# A nanobody against a gammaproteobacterial antirestriction protein

The surface the binder covers is mostly helical, with a loop alongside, and it mixes aliphatic and aromatic side chains with polar and charged ones. It belongs to our target, an antirestriction protein from Gammaproteobacteria.

Target sequence: MMNNAAQIETAVTANQIPTTSRINALPRHFGRHMMAVETVVFAYMRELVEAYQGGYWEFYDLSNGGFYMAPTGTQELRVSVSGNYFDGDMSPDAAGIVACLFAYGYLANSTGAAALSRHFHWLRDYALDHPEAGKILAAID

The binder is a nanobody (VHH), a single antibody domain with three binding loops, CDR1 to CDR3.

Starting sequence: QLQLVESGGGLVQAGGSMRLSCAASRNLNLFILGWHRQAPGKQRELVAKILGTVPRYADSVKGRFTISRDNTKNTVYLQMNSLKVEDTAVYYCAAYDLLEEQYYWGQGTQVTVSS

Folding the sequences together gives this model.
Amino acid sequence: MMNNAAQIETAVTANQIPTTSRINALPRHFGRHMMAVETVVFAYMRELVEAYQGGYWEFYDLSNGGFYMAPTGTQELRVSVSGNYFDGDMSPDAAGIVACLFAYGYLANSTGAAALSRHFHWLRDYALDHPEAGKILAAID
Amino acid sequence: QLQLVESGGGLVQAGGSMRLSCAASRNLNLFILGWHRQAPGKQRELVAKILGTVPRYADSVKGRFTISRDNTKNTVYLQMNSLKVEDTAVYYCAAYDLLEEQYYWGQGTQVTVSS
């Protein structure tokens, strides 16, 4: 039996932001915090993935209002979070989600900005139904 | 301008514990905080660093050392347990500014582990 509370529970979808619209994505979601968000997301990616060497990232709008960014490609990345006893492989998409969740949480706490708290919860809601949800959730706590 | 001041070093017997502290002159919200050490005749090496709640440790100290921070006091700590003679070094607090891409260093505090 499928639960159907369709009027209040719909699947959160991710839509890739086209290249022509990327310049407005971070300002639209984060305003004055946009540079801090980008900087801290990349910092977490470097800390979580030892072998990470950079590359192109895709930006995604979430149907619930959220946003995330993730590296392109299909080669799995080894993600290590020693404080959470996590060490495992995940897709670049999942690794990006993990880095964004850490960044949004960190910035929400450090800035007190409600927008960062909202983005954390929006992205976490999306991650709960992600194919790699178990790994994502284990990495972040 | 950021200033970092270490404290807590000294002499300790092998197997003992010690906690280092590093007080910052201002807020450390957009910094990677860390501890490095330099033993006599050796190059300075990373011991531990932390961004938000995510720590990273050198292999030689994993399971024995814990880095933590207290944002309300602008302070970062290094708890060192099960100390070994080879942990003897000058320990330096480090803060890496994520926006300016610049390191700030403390003056160092000596840790000597005797057998």

Residues are numbered sequentially along each chain, not by an antibody scheme. Every structure and binding outcome here comes from a computed prediction of the interface, not from measurement. Each mutant is made from the running best and compared with it. We begin with the starting design, which the prediction cannot place on the target with confidence.

## CDR2 positions 49 and 51

The first mutant, L51D in CDR2, is expected to be a weaker binder than the start. A hydrophobic side chain becomes a short acid, which is generally costly to bury. Neither design has a reliable placement, however, so contacts cannot explain the difference. Leu51 stays.

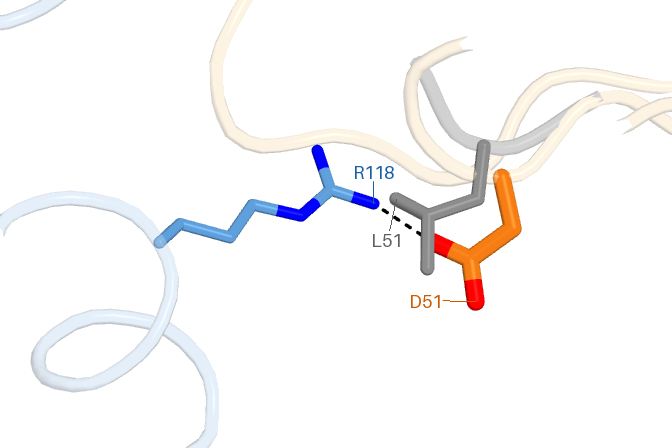
L51D near target Arg118, with the old binder laid onto the new pose, the old side chain in gray, the new one in orange and the target residue in blue. Dashes in these pictures mark polar contacts in a single prediction; the text goes by what most predictions agree on, which may be fewer bonds.

K49Y, also in CDR2, is expected to give a weaker binder. It trades a flexible, positive side chain for an aromatic ring. The binding geometry remains uncertain, leaving no contacts to interpret, and the start is still the running best.

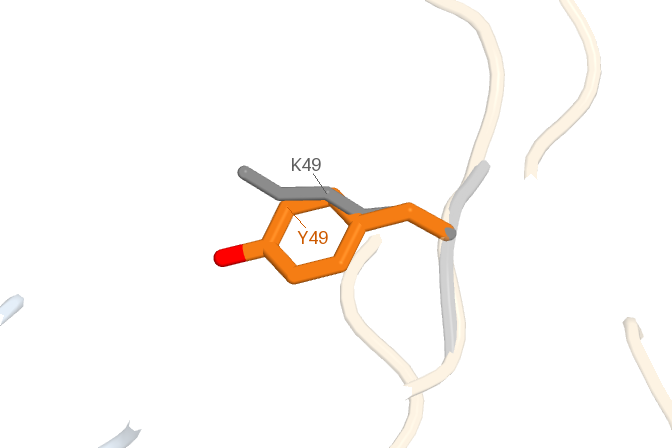
K49Y, with the old binder laid onto the new pose and no target residue near enough to draw.

With K49N, we expect a stronger binder. The nanobody now has a defined placement, in which its Asn49 hydrogen-bonds to Glu47 on a target helix. An amide is a good donor to a carboxylate, and its compact size may suit this spot better than lysine or tyrosine. This mutant becomes the running best.

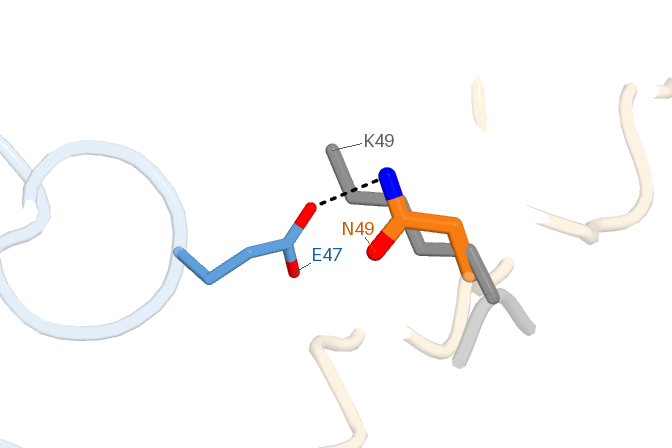
K49N beside target Glu47.

## CDR3 and the other loops along the helices

L99K, in CDR3, is expected to be a weaker binder than the running best. Binder Leu99 rests against target Thr39, whereas the lysine mutant cannot be placed reliably. A charged tip plausibly suits this packing site less well than a nonpolar one. Leucine is retained.

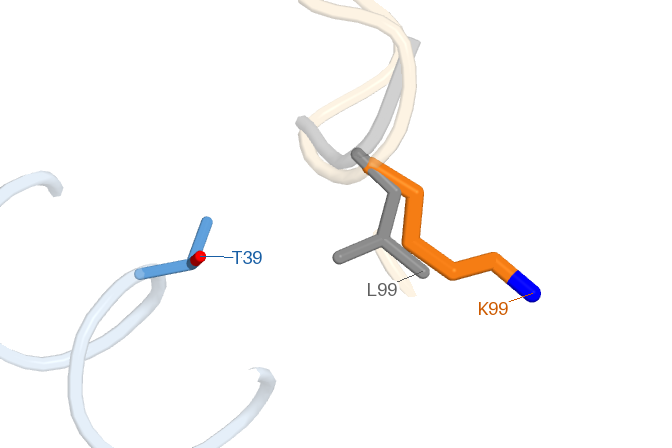
L99K beside target Thr39.

Next door, L98E yields what is expected to be a far weaker binder. Binder Leu98 lies against target Thr39 and Ala43, and with glutamate the complex loses its defined arrangement. The methyl groups of those target residues offer a carboxylate little in exchange for the water it must shed, which may explain the loss. The substitution is dropped.

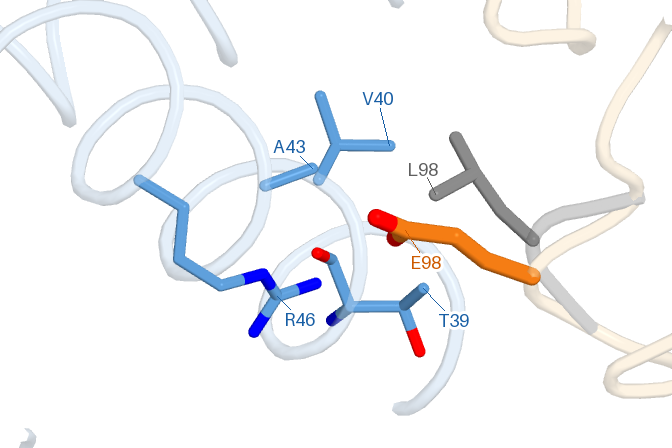
L98E laid onto the earlier design's pose, with target Thr39, Val40, Ala43 and Arg46.

The mutant combining L30R in CDR1 with R56G in CDR2 is expected to be a much weaker binder. Beforehand, binder Leu30 makes a backbone hydrogen bond to target Tyr106. Binder Arg56 hydrogen-bonds to the backbone of target Arg46 and lies along target Glu47, forming a salt bridge with it. Afterward, no placement is dependable. Glycine removes the salt-bridging side chain, while arginine brings charge to a formerly nonpolar position. Either could be responsible, and neither is kept.

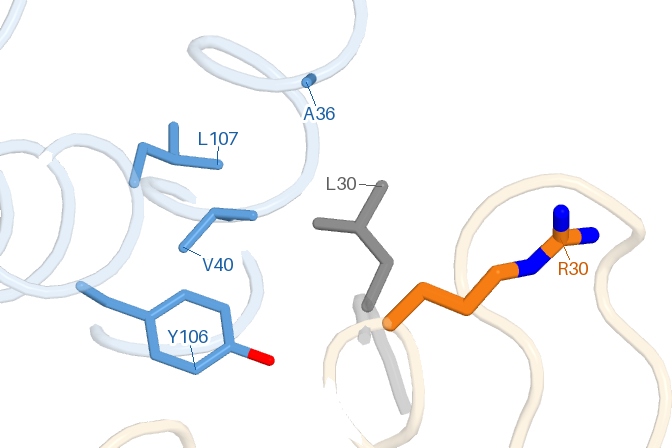
L30R, with the mutant laid onto the earlier design's pose, near target Ala36, Val40, Tyr106 and Leu107.

A stronger binder is expected from L99M. Binder Met99 keeps leucine's contact with target Thr39 and also reaches target Met35, although binder Arg56 loses its hydrogen bond to the backbone of target Arg46. Methionine and lysine are both long and flexible, so their opposite outcomes suggest that extra reach helps here when it is nonpolar. Met99 joins the running best.

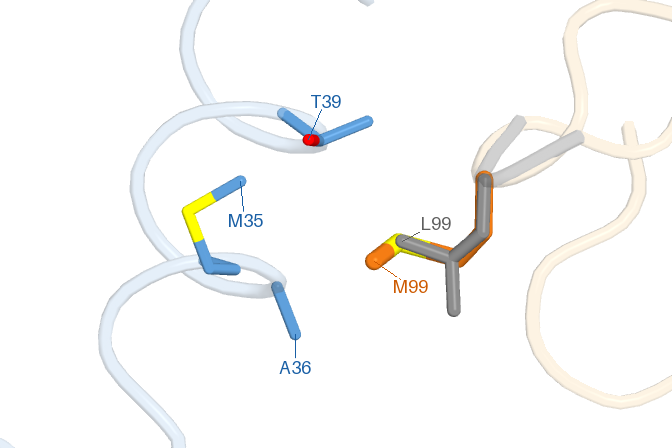
L99M with target Met35, Ala36 and Thr39.

## CDR2 around target Tyr44 and Glu47

R56K is expected to make the nanobody a stronger binder. Like the arginine before it, binder Lys56 lies against target Glu47 and pairs with its charge. The contacts are therefore the same in kind and do not explain the gain, though the smaller ammonium group may fit more easily than a broad guanidinium. Lys56 is carried forward.

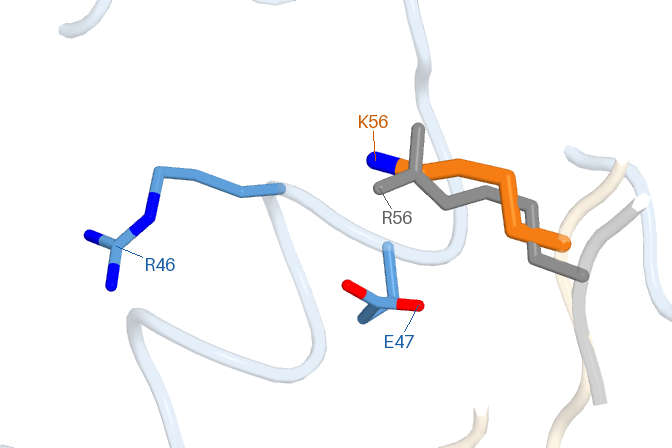
R56K with target Arg46 and Glu47.

N49K restores the starting residue, and the mutant is expected to be a weaker binder. The hydrogen bond from binder Asn49 to target Glu47 gives way to packing and a salt bridge with the same residue. Elsewhere, binder Val54 gains contact with target Leu48, while binder Lys56 no longer rests against the glutamate. Two lysines may be competing for one carboxylate, so a new salt bridge need not improve the interface as a whole. Asn49 stays.

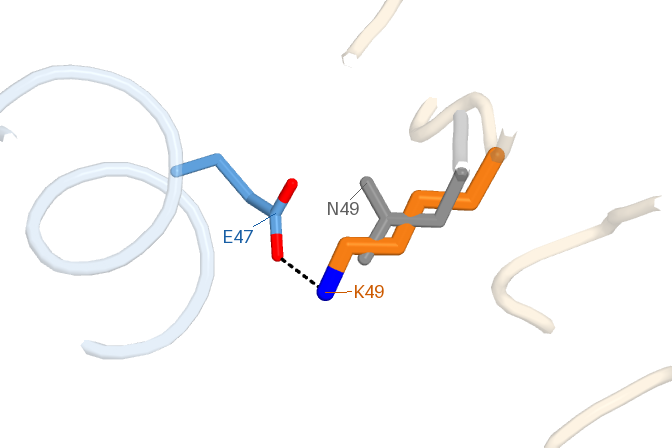
N49K beside target Glu47.

Together, N49Y and G52A are expected to produce a far weaker binder. In the running best, Asn49 hydrogen-bonds to target Glu47 and Gly52 just grazes target Tyr44 and Tyr106. The mutant has no trustworthy placement. Tyrosine at 49 was also unfavorable in the starting design, but even an added methyl at 52 could crowd the target's rings or strain the loop. We cannot separate the effects, and both substitutions are discarded.

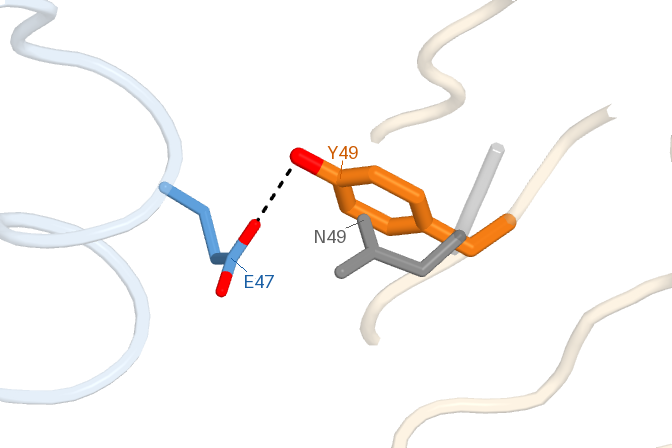
N49Y beside target Glu47.

For L51T, the expectation is a much weaker binder. Binder Leu51 nestles among target Ala43, Tyr44 and Glu47 and makes a backbone hydrogen bond to that tyrosine. With threonine, the placement becomes uncertain. This shorter, more polar residue branches close to the backbone and probably cannot cover the same patch of helix. The running best is unchanged.

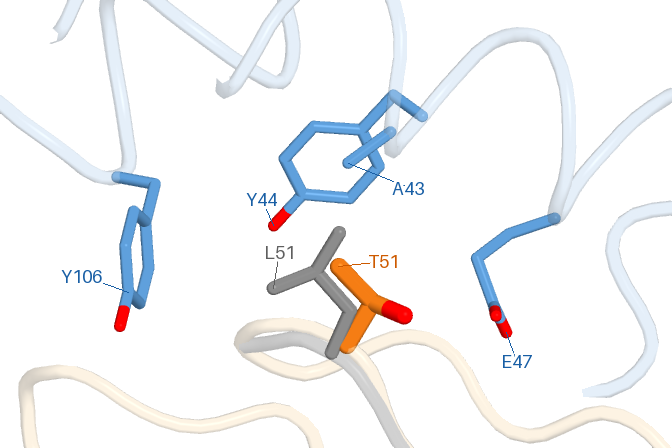
L51T laid onto the earlier design's pose, with target Ala43, Tyr44, Glu47 and Tyr106.

The K56N mutant is expected to be a far weaker binder. Binder Lys56 supplies both packing and a salt bridge to target Glu47, and without it the prediction settles on no clear complex. Asparagine suits position 49, but here it appears to lack the necessary reach, charge or both. Lysine is kept.

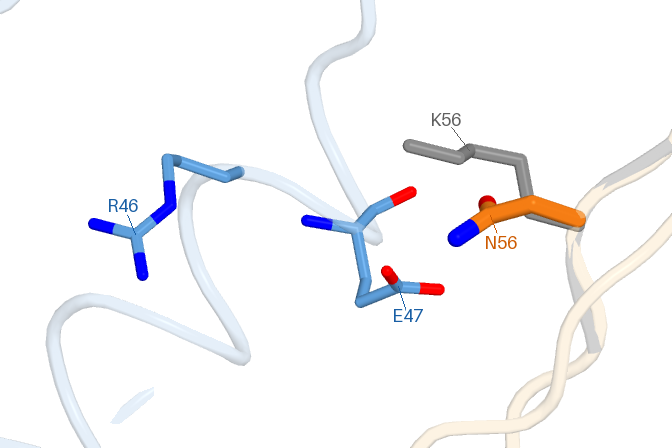
K56N laid onto the earlier design's pose, with target Arg46 and Glu47.

L51S is expected to leave the nanobody a much weaker binder. Serine removes most of the hydrocarbon that binder Leu51 sets against target Ala43, Tyr44 and Glu47, and no reliable geometry remains. Serine could in principle still make a backbone hydrogen bond, which points to lost side-chain packing as the likelier cause. Leu51 remains.

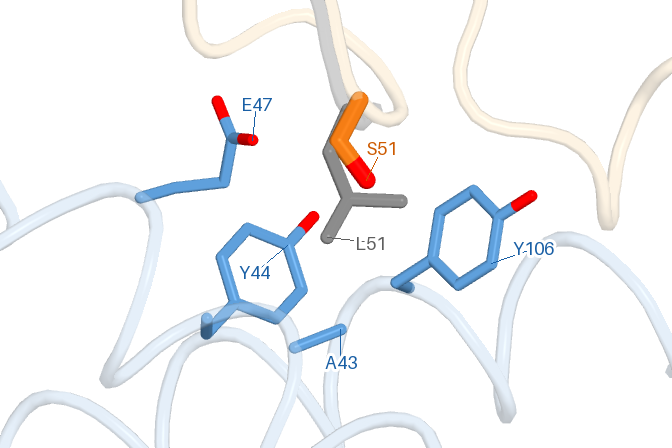
L51S laid onto the earlier design's pose, with target Ala43, Tyr44, Glu47 and Tyr106.

From K56W we expect a far weaker binder. Tryptophan offers plenty of surface but cannot reproduce the salt bridge from binder Lys56 to target Glu47, and the mutant's position on the target is unresolved. Bulk seems to be no replacement for a flexible chain with a positive tip. The substitution is set aside.

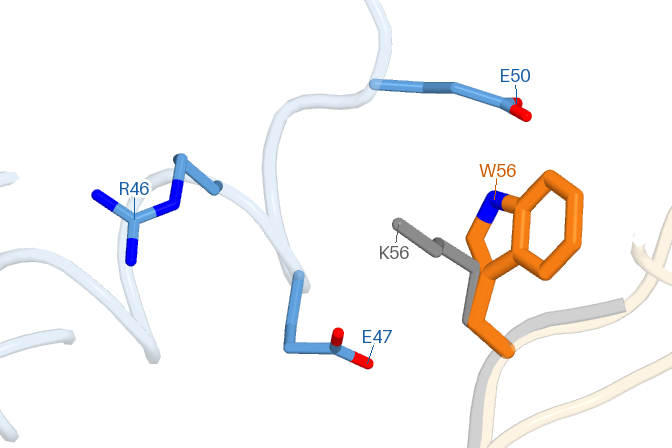
K56W laid onto the earlier design's pose, with target Arg46, Glu47 and Glu50.

## The target's Ser82 loop and the neighboring helices

P55A in CDR2 and D97E in CDR3 give a mutant that is expected to be a stronger binder. Binder Pro55 only brushes target Ser82 and Gly83, whereas Ala55 forms a backbone hydrogen bond to that serine. Binder position 97 has no persistent target contact with either acid, and binder Lys56 loses its packing against target Glu47. Replacing proline frees a backbone NH and relaxes the loop's geometry, which could explain the gain, but an indirect effect of binder Glu97 cannot be excluded. Both substitutions enter the running best.

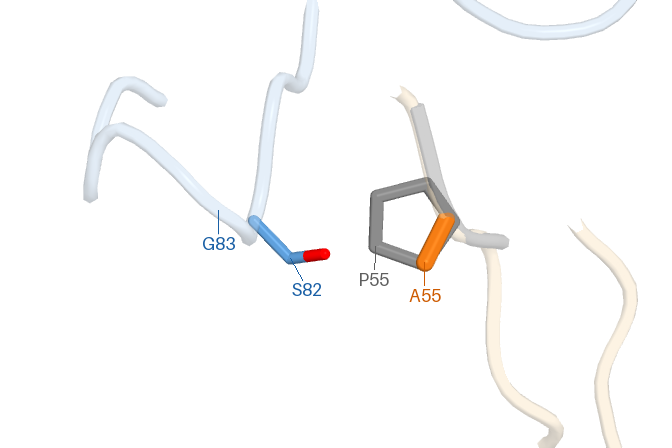
P55A with target Ser82 and Gly83.

Combining L51V and T53M in CDR2 is expected to give a much weaker binder. At this stage, binder Leu51 contacts target Ala43, Tyr44, Glu47 and Tyr106 and retains its backbone hydrogen bond, while binder Thr53 skims target Tyr44 and Phe102. The mutant cannot be positioned with confidence. Valine is nonpolar but may be too short, and methionine may crowd the aromatic rings. Neither substitution is tested alone, and neither is retained.

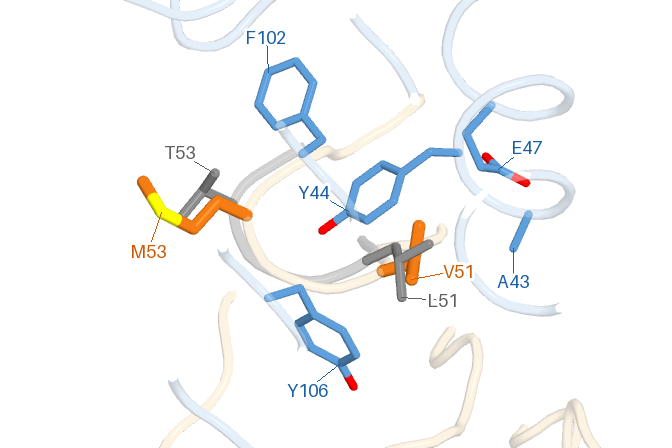
L51V and T53M with target Ala43, Tyr44, Glu47, Phe102 and Tyr106.

In CDR1, the pair N29D and I32L is expected to make a stronger binder. Binder position 29 rests against target Ser110 as either amide or acid. Binder Ile32 hardly reaches target Glu47, but Leu32 sits against it, perhaps because leucine branches farther from the backbone. Binder Lys56 also firms up its salt bridge to that glutamate, while binder Leu51 gives up its packing there. The gain belongs to the pair, and both are carried forward.

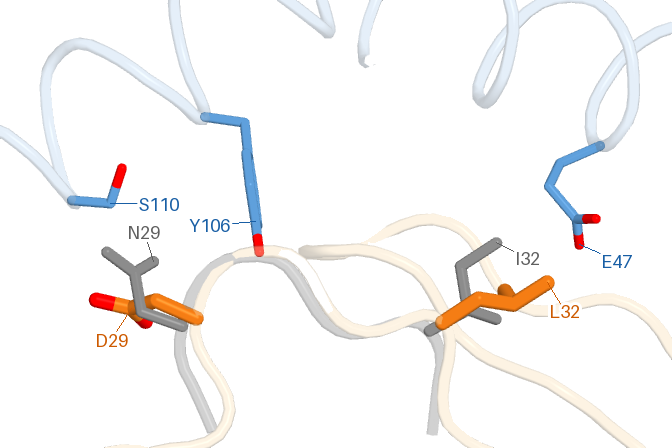
N29D and I32L with target Glu47, Tyr106 and Ser110.

With K56H and Y57I in CDR2, the nanobody is expected to be a far weaker binder. In the running best, Lys56 has both packing and a salt bridge with target Glu47, whereas His56 makes only glancing contact with target Glu47 and Ser82. Binder position 57 just brushes target Ser82 before and after, and binder Leu30 gains packing against target Tyr106. Histidine is shorter than lysine and mostly neutral, so the lost salt bridge is a plausible cause, though removing the tyrosine may matter too. Both substitutions are dropped.

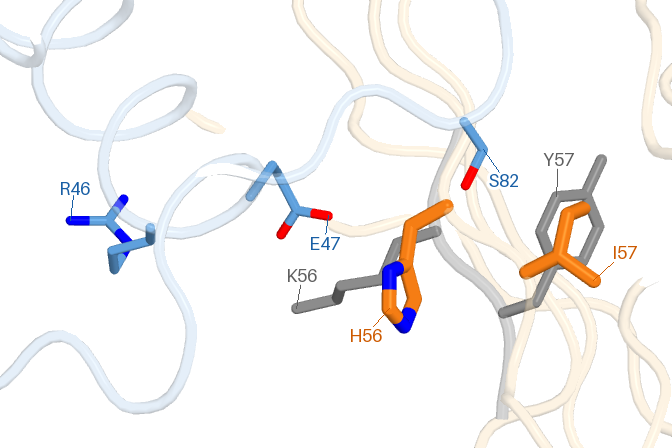
K56H and Y57I with target Arg46, Glu47 and Ser82.

## The whole interface

The overall best design carries N29D, I32L, K49N, P55A, R56K, D97E and L99M. It is expected to be a far stronger binder than the start, and its interface is predicted with confidence.

Final sequence: QLQLVESGGGLVQAGGSMRLSCAASRNLDLFLLGWHRQAPGKQRELVANILGTVAKYADSVKGRFTISRDNTKNTVYLQMNSLKVEDTAVYYCAAYELMEEQYYWGQGTQVTVSS

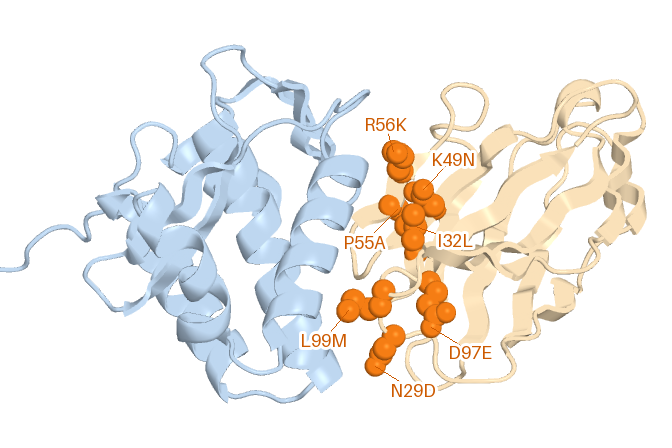
The whole final complex, with the target in pale blue, the binder in pale orange and the side chains that differ from the start as orange spheres.

The predictions favor a binder that surrounds target Glu47 with complementary partners: a compact hydrogen-bond donor at binder position 49 and a flexible positive side chain at 56, where lysine does better than arginine. Binder Leu32 adds packing against the same glutamate.

They also favor nonpolar cover for the helices. Binder Leu51 sits against target Ala43, Tyr44 and Tyr106, and binder Val54, which is never varied, meets target Tyr44, Leu48 and Phe102. In CDR3, Leu98 covers target Ala43, while Met99 extends across target Met35, Ala36 and Thr39. Backbone hydrogen bonds link binder Leu30 to target Tyr106 and binder Ala55 to target Ser82, and binder Asp29 touches target Ser110. The binder's Ala55 and Glu97 are supported only as a pair, as are its Asp29 and Leu32.

The changes to avoid in the binder, according to the predictions, are short polar residues at 51, glutamate at 98, lysine at 99, lysine or tyrosine at 49, and loss of the positive charge at 56.